Side-chain swaps in a nanobody against citrate lyase acyl carrier protein

The nanobody covers a patch of the citrate lyase acyl carrier protein from Bacillota that comprises a strand, the loop leading into it and a neighbouring helical face rich in charged residues. All structures and effects on binding described here come from computer models, not measurements.

Target sequence: MNRPIKTGSAGTLESNDCLVTIEVNSDDSVIIHLESVVKARFGKQIELTIKETCEQLNLVGAIVSVNDKGALDFTIKARVETAVKRSL

Starting nanobody: QVQLQESGGGLVQAGGSLRLSCAASGGTDDIGTMAWFRQAPGKAREFAAGILVIDGSTDYEDSVKGRFTISRDNAKNTMYLQMNSLKPEDTAVYYCAAVSGIIVGKMNRKSHYDYWGKGTQVTVSS

The predicted pose of the binder on its target:
């Protein structure tokens, strides 16, 4: 189980990137929030990528905020992984 | 503001069925998780069932599992609770709840939900 003990972040708000912030949650739940410039068209796909990445990382007790500026799915996955690592 | 309106409550004999509806309006594009909670007289509001908007994943409280089915019509922004094999202990006010985020895992913590309906009464007579 990977439980954040501090805020961690990765990425930028530049074009084709995303900013991921991981905050400590007061319980074991993981709650994901997405903002994206392509949310209307790709939001479901992006949300599923984030959800699956958090599950693969065995993340618990986190608030996951992603602000996407058109990043590729593998970039979103990588930013989530790095932000989680930095939150531990 | 997101507004939630329950309907479909009423009086039913034990063993009967009811279908509850929760219509969501106002700013609904951000709703990621919806749920039904219930509050019996003299008791705390307790989780019954939840559903994710993105993939339809569900979570049920053990006492309703197999008898209740949660579903959602995304085009109508409406969530349903099909309640079968009703028992007197199912008597409660049923509340629709929603939150903008996606809850991964158990959906049963009422503190995670930001939006609440006013509730609809379900009464199951013996």
């Amino acid at each position: 189980m990977n439980r954040p003990i501090k805020t961690g972040s990765a990425g930028t708000l530049e074009s084709n990137d995303c900013l991921v912030t991981i905050e400590v949650n007061s319980d074991d739940s993981v709650i994901i929030h997405l903002e994206s410039v392509v949310k209307a068209r790709f939001g479901k796909q992006i949300e599923l990528t984030i959800k699956e990445t958090c599950e693969q990382l065995n993340l618990v007790g986190a608030i996951v905020s992603v602000n996407d500026k058109g990043a590729l799915d593998f970039t979103i996955k990588a930013r989530v992984e790095t932000a989680v690592k930095r939150s531990l | 503001q997101v507004q939630l309106q329950e309907s479909g409550g009423g009086l039913v004999q034990a063993g009967g069925s009811l279908r509850l509806s929760c219509a969501a309006s106002g700013g609904t594009d951000d709703i990621g998780t919806m749920a039904w909670f219930r509050q019996a007289p003299g008791k705390a509001r307790e989780f019954a069932a939840g559903i994710l908007v993105i993939d339809g994943s569900t979570d049920y409280e053990d006492s309703v599992k197999g008898r209740f089915t949660i579903s959602r019509d995304n085009a109508k922004n409406t969530m349903y609770l099909q309640m079968n094999s009703l028992k007197p202990e199912d008597t409660a006010v049923y509340y629709c709840a929603a939150v903008s985020g996606i809850i991964v895992g158990k959906m049963n913590r009422k503190s995670h939900y930001d939006y609440w309906g006013k509730g609809t009464q379900v009464t199951v007579s013996s």

Residues are numbered sequentially, without an antibody numbering scheme. At the start, the binder's CDR3 pairs backbone to backbone with target Val30 and Ile32, while CDR1 and CDR2 meet the helical face. Each round is compared with the reference, the best design so far.

1. K106R/H112N changes two CDR3 residues. Lys106 has no steady contact, while His112 hydrogen-bonds to target Asp27 and packs against Ile31. Predicted binding is stronger, and this becomes the reference. Asn112 keeps Ile31 and moves its hydrogen bond to target Ser29; Arg106 finds no lasting partner. Position 112 looks the likelier cause, but the swaps are not separated.

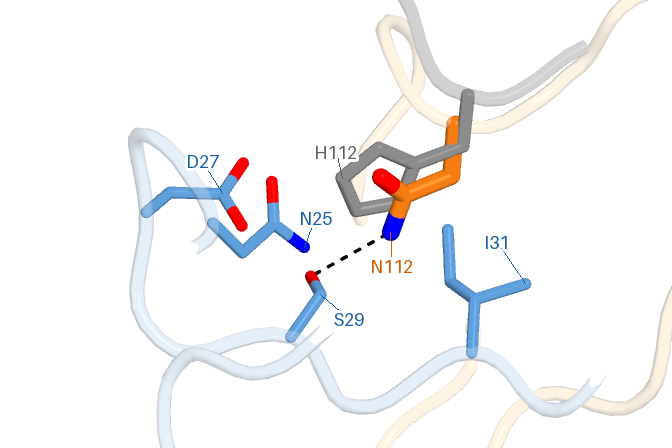
H112N beside target Asp27, Ser29 and Ile31, with the old side chain gray, the new one orange and target residues blue. Throughout, dashed lines are the polar contacts of just the one model drawn; a bond that most other predictions lack is treated as absent in the text.

2. N112T replaces the asparagine that meets target Ser29 and Ile31. Predicted binding is about the same, so Asn112 stays. Threonine only grazes these residues, but binder Val99 now packs against Ile31, perhaps compensating.

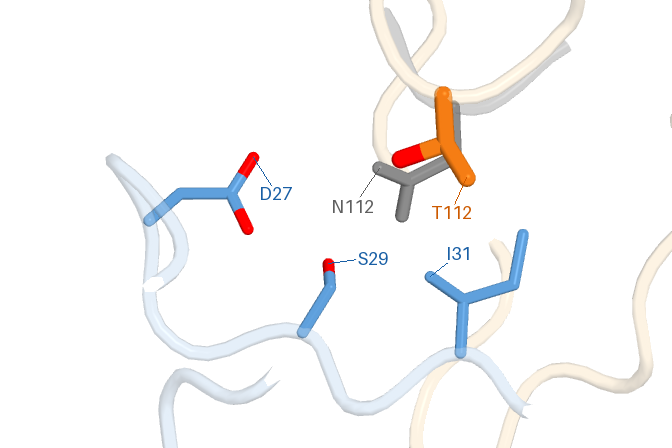
N112T near target Asp27, Ser29 and Ile31.

3. I54K puts a charge in CDR2, where Ile54 rests on target Glu47 and Leu48. The result is a large predicted loss, and the swap is dropped. Lys54 forms a salt bridge with Glu47 but leaves Leu48, while binder Leu52 and Asp55 lose their hold on target Lys51. An exposed ion pair seems a poor trade for nonpolar packing that helps seat the loop.

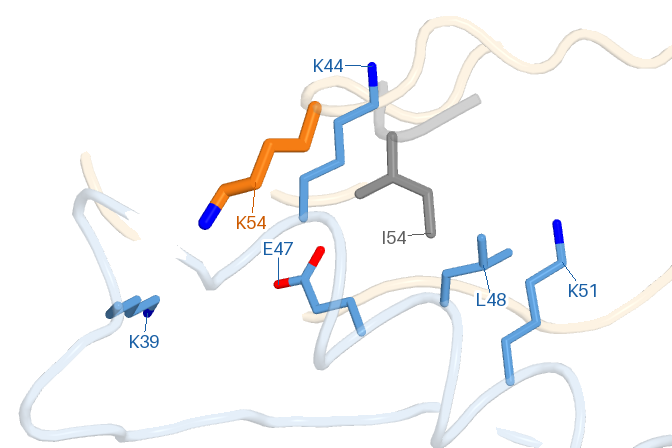
I54K with target Glu47, Leu48 and Lys51.

4. I102D alters a CDR3 residue that bonds through its backbone to target Ile32 and packs against Glu47. The prediction hardly moves, and Ile102 is kept. Aspartate preserves the backbone bond, although it brings like charges together at Glu47. The main chain probably matters more here than the side chain.

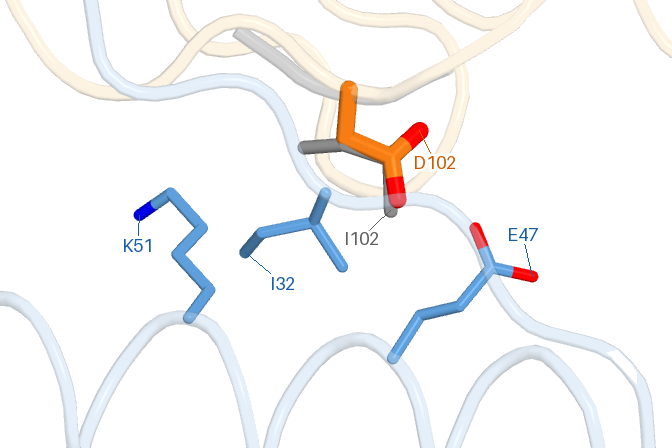
I102D between target Ile32, Glu47 and Lys51.

5. I103R/N112Y enlarges two CDR3 residues: Ile103, which brushes target Val30 and Ile31, and Asn112, which meets Ser29 and Ile31. Predicted binding is far weaker, and neither swap is kept. Arg103 takes over the Ser29 hydrogen bond and the Ile31 packing, while Tyr112 lies against Asp27 and Ser29 without a hydrogen bond. The two bulky side chains may compete for one small patch.

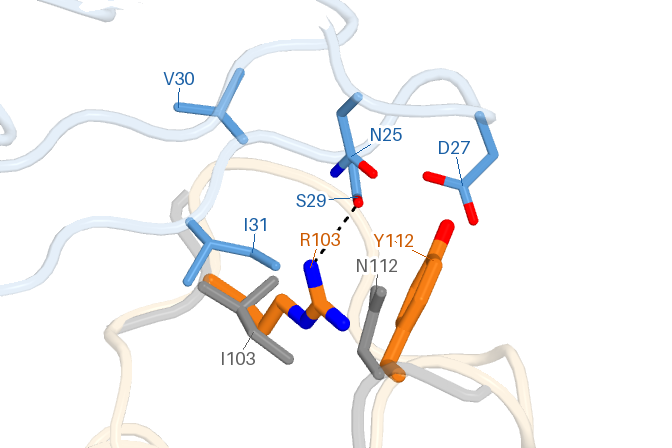
I103R/N112Y with target Asp27, Ser29, Val30 and Ile31.

6. G32K adds a side chain at a CDR1 position with no steady contact. A predicted gain makes this the reference. Lys32 packs against target Glu47 and forms a salt bridge with it, and binder Ile102 settles onto target Ile32, although binder Asp30 loses its bridge to target Lys39. Unlike Lys54, this lysine reaches Glu47 without replacing a packing residue, which may explain the difference.

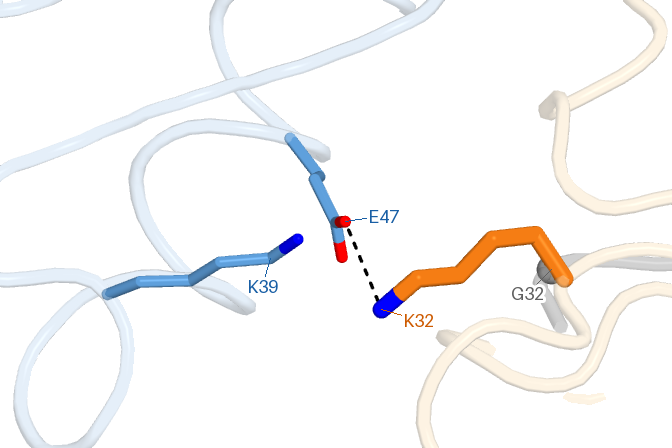
G32K near target Lys39 and Glu47.

7. V99T/G101A/R106K/N112H reworks CDR3. Val99 and Arg106 have no steady partners, Gly101 skims the target strand, and Asn112 meets target Ser29 and Ile31. Predicted binding weakens, so the reference stands. His112 bonds to target Asp27 and the Lys106 backbone to Ser29, while binder Ile54 loses a backbone bond to target Lys44. Two swaps undo round 1, which could account for the loss, though none is isolated.

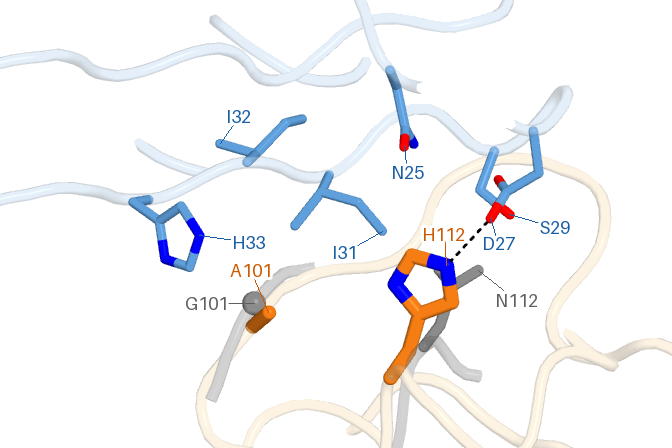
N112H and G101A with target Asp27, Ser29, Ile31 and His33.

8. G56A adds a methyl group to a CDR2 residue with no steady target contact. There is no clear predicted change, and Gly56 remains. Alanine also stays off the target, and the return of the bridge from binder Asp30 to target Lys39 brings no evident benefit.

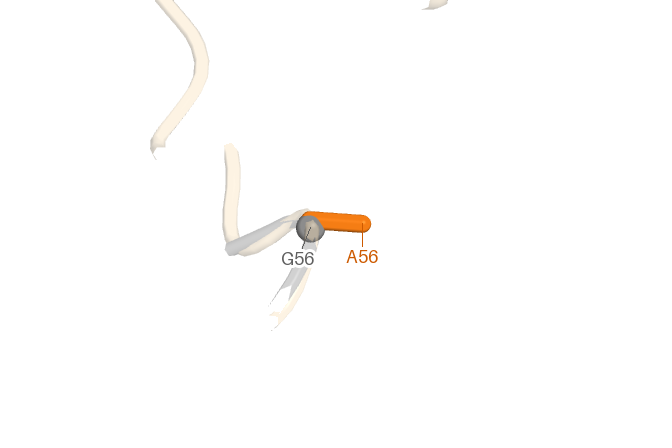
G56A, with no target residue close enough to be drawn.

9. G101A now appears alone, replacing the glycine that skims target Ile31, Ile32 and His33. Predicted binding holds level, and the swap is not adopted. Alanine packs against His33 and binder Arg109 bridges to target Asp27, but binder Val104 loses packing on target Val30 and Ile32. Such shifts may cancel out.

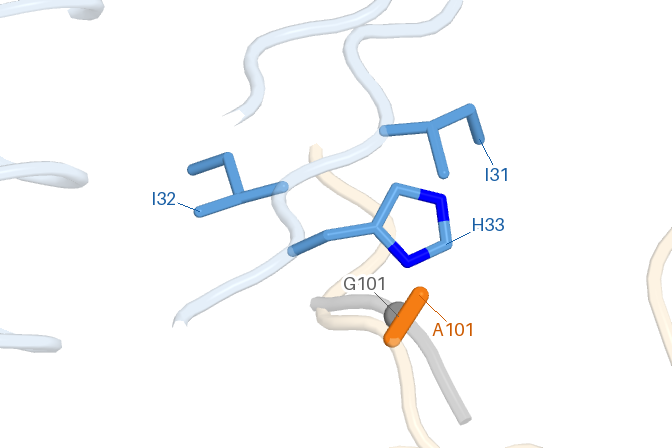
G101A beside target Ile31, Ile32 and His33.

10. I54L/D55Y/S57A/G101E changes CDR2 and CDR3 together. Ile54 meets target Lys44, Glu47 and Leu48; Asp55 packs on Leu48 and bridges to Lys51; Ser57 and Gly101 make only glancing contact. Predicted binding is much weaker, and the set is discarded. The model finds no reliable placement for the nanobody, so new contacts cannot be read. Removing the acid beside Lys51 is one plausible contributor.

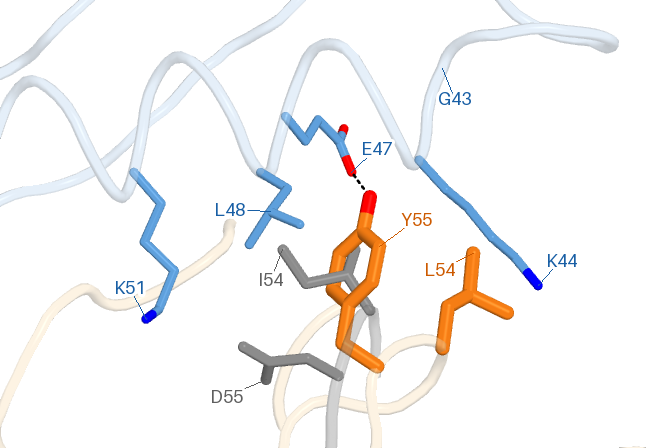
I54L and D55Y near target Lys44, Glu47, Leu48 and Lys51.

11. L52I/S57T/G101A/N112Y involves the same loops. Leu52 packs against target Lys51, Ser57 grazes it, Gly101 skims the strand, and Asn112 meets target Ser29 and Ile31. This combination gives a predicted gain and becomes the reference. Tyr112 hydrogen-bonds to target Asp27 and spreads across Asp27, Ser29 and Ile31. Ala101 meets His33, and binder Ile103 packs on Ile31, while Ile52 and Thr57 scarcely reach Lys51. Tyrosine, here with isoleucine at 103 instead of round 5's arginine, is a plausible but unproven source of the gain.

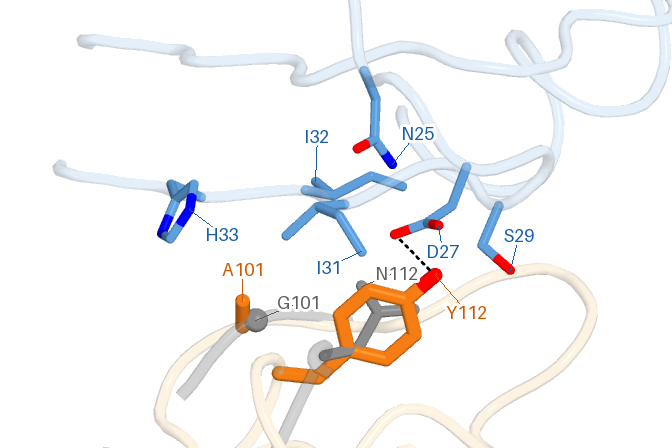
N112Y and G101A with target Asp27, Ser29, Ile31 and His33.

12. K32G/I52L/R106K/Y113F touches all three CDRs. Lys32 bridges to target Glu47, Ile52 grazes Lys51, the Arg106 backbone now bonds to Ser29, and Tyr113 has no steady contact. The prediction is essentially unchanged, as is the reference. Gly32 gives up Glu47, Leu52 regains packing on Lys51, Lys106 keeps the backbone bond, and Phe113 stays clear. The effects may be small or may offset each other.

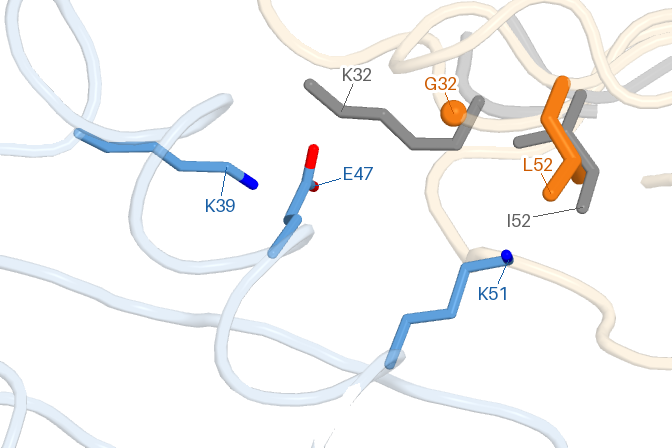
K32G and I52L near target Lys39, Glu47 and Lys51.

13. I102V/Y112I shrinks two CDR3 residues. Ile102 meets target Ile32 and Glu47, and Tyr112 covers Asp27, Ser29 and Ile31. A predicted loss follows, and both swaps are dropped. Val102 keeps its contacts and adds target Lys51, whereas Ile112 retains only Ser29. Losing the tyrosine's ring and hydroxyl is the likelier cause, though it is not tested alone.

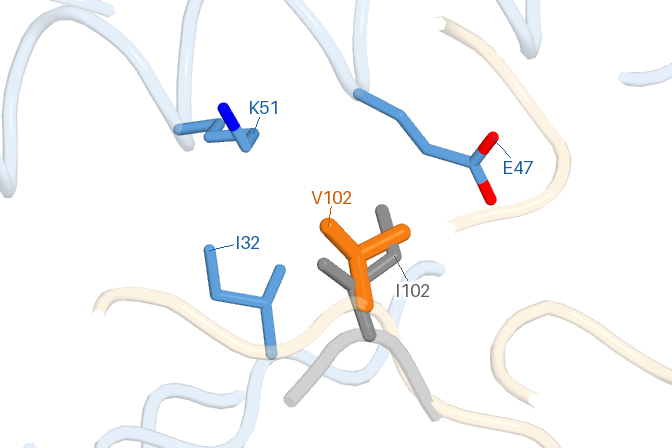
I102V with target Ile32, Glu47 and Lys51.

14. D55N removes the CDR2 charge that pairs with target Lys51. Predicted binding is weaker, so Asp55 stays. Asparagine makes only faint contact with the lysine, and binder Ile102 slips off target Ile32. Since the two side chains are similar in size, the charge is probably what matters.

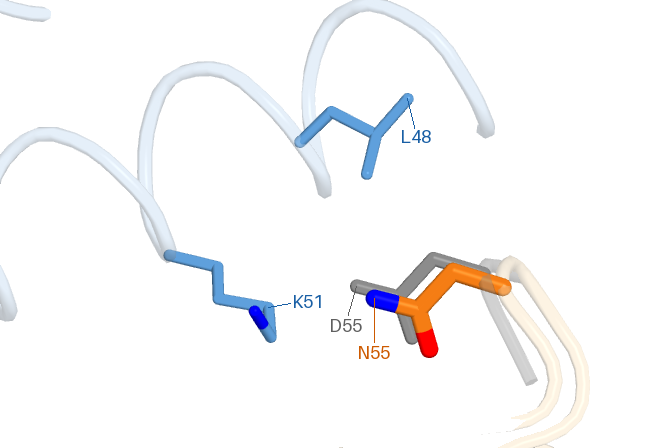
D55N beside target Leu48 and Lys51.

15. T57I replaces a CDR2 threonine that grazes target Lys51. Predicted binding is neither clearly stronger nor weaker, and Thr57 is retained. Isoleucine makes the same marginal contact, suggesting a tolerant position at the rim.

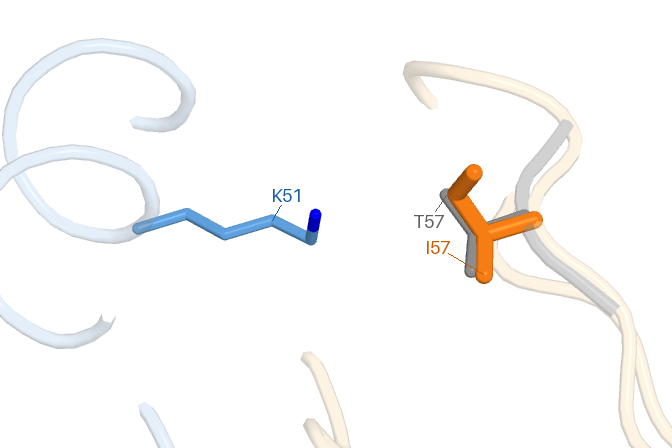
T57I near target Lys51.

16. K32G, by itself, removes the CDR1 lysine paired with target Glu47. No appreciable predicted change results, and Lys32 remains. Glycine loses the packing and the salt bridge, so the interaction that accompanied a gain in round 6 appears dispensable in this background. The contacts do not explain why.

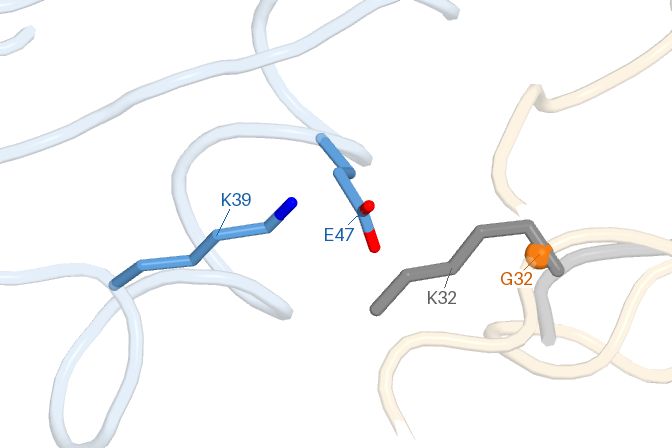
K32G near target Lys39 and Glu47.

The best design is the reference from round 11, carrying G32K/L52I/S57T/G101A/K106R/H112Y relative to the start. Its predicted binding is far stronger than the starting nanobody's, and its interface is modelled with confidence.

Final nanobody: QVQLQESGGGLVQAGGSLRLSCAASGGTDDIKTMAWFRQAPGKAREFAAGIIVIDGTTDYEDSVKGRFTISRDNAKNTMYLQMNSLKPEDTAVYYCAAVSAIIVGRMNRKSYYDYWGKGTQVTVSS

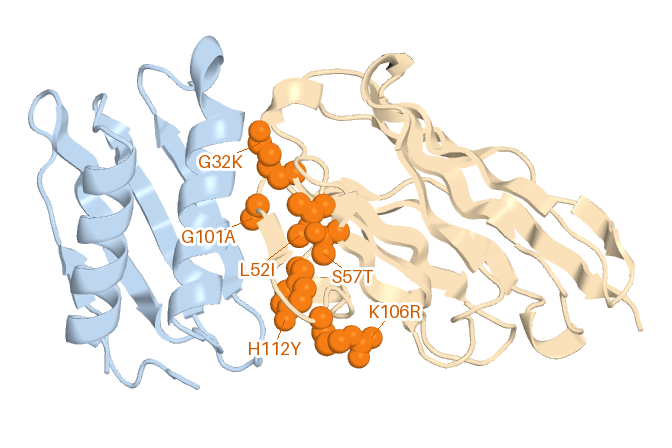
The final complex, with the target pale blue, the binder pale orange and side chains that differ from the start as orange spheres.

For this target, the predictions favor a CDR3 whose backbone at 102 and 104 pairs with target Ile32 and Val30, with some side-chain freedom at 102. On the helical face they favor nonpolar isoleucine at binder position 54 against target Leu48, and aspartate at 55 opposite target Lys51. Tyrosine at 112, alongside Ile103, suits target Asp27, Ser29 and Ile31, although the evidence comes from combined swaps. Lysine at binder position 32 can complement target Glu47, but its predicted benefit depends on the background. Positions 56 and 57 accept the swaps made there singly, and 101 takes glycine or alanine. The predictions argue against putting lysine at 54, neutralizing Asp55, or combining Arg103 with Tyr112.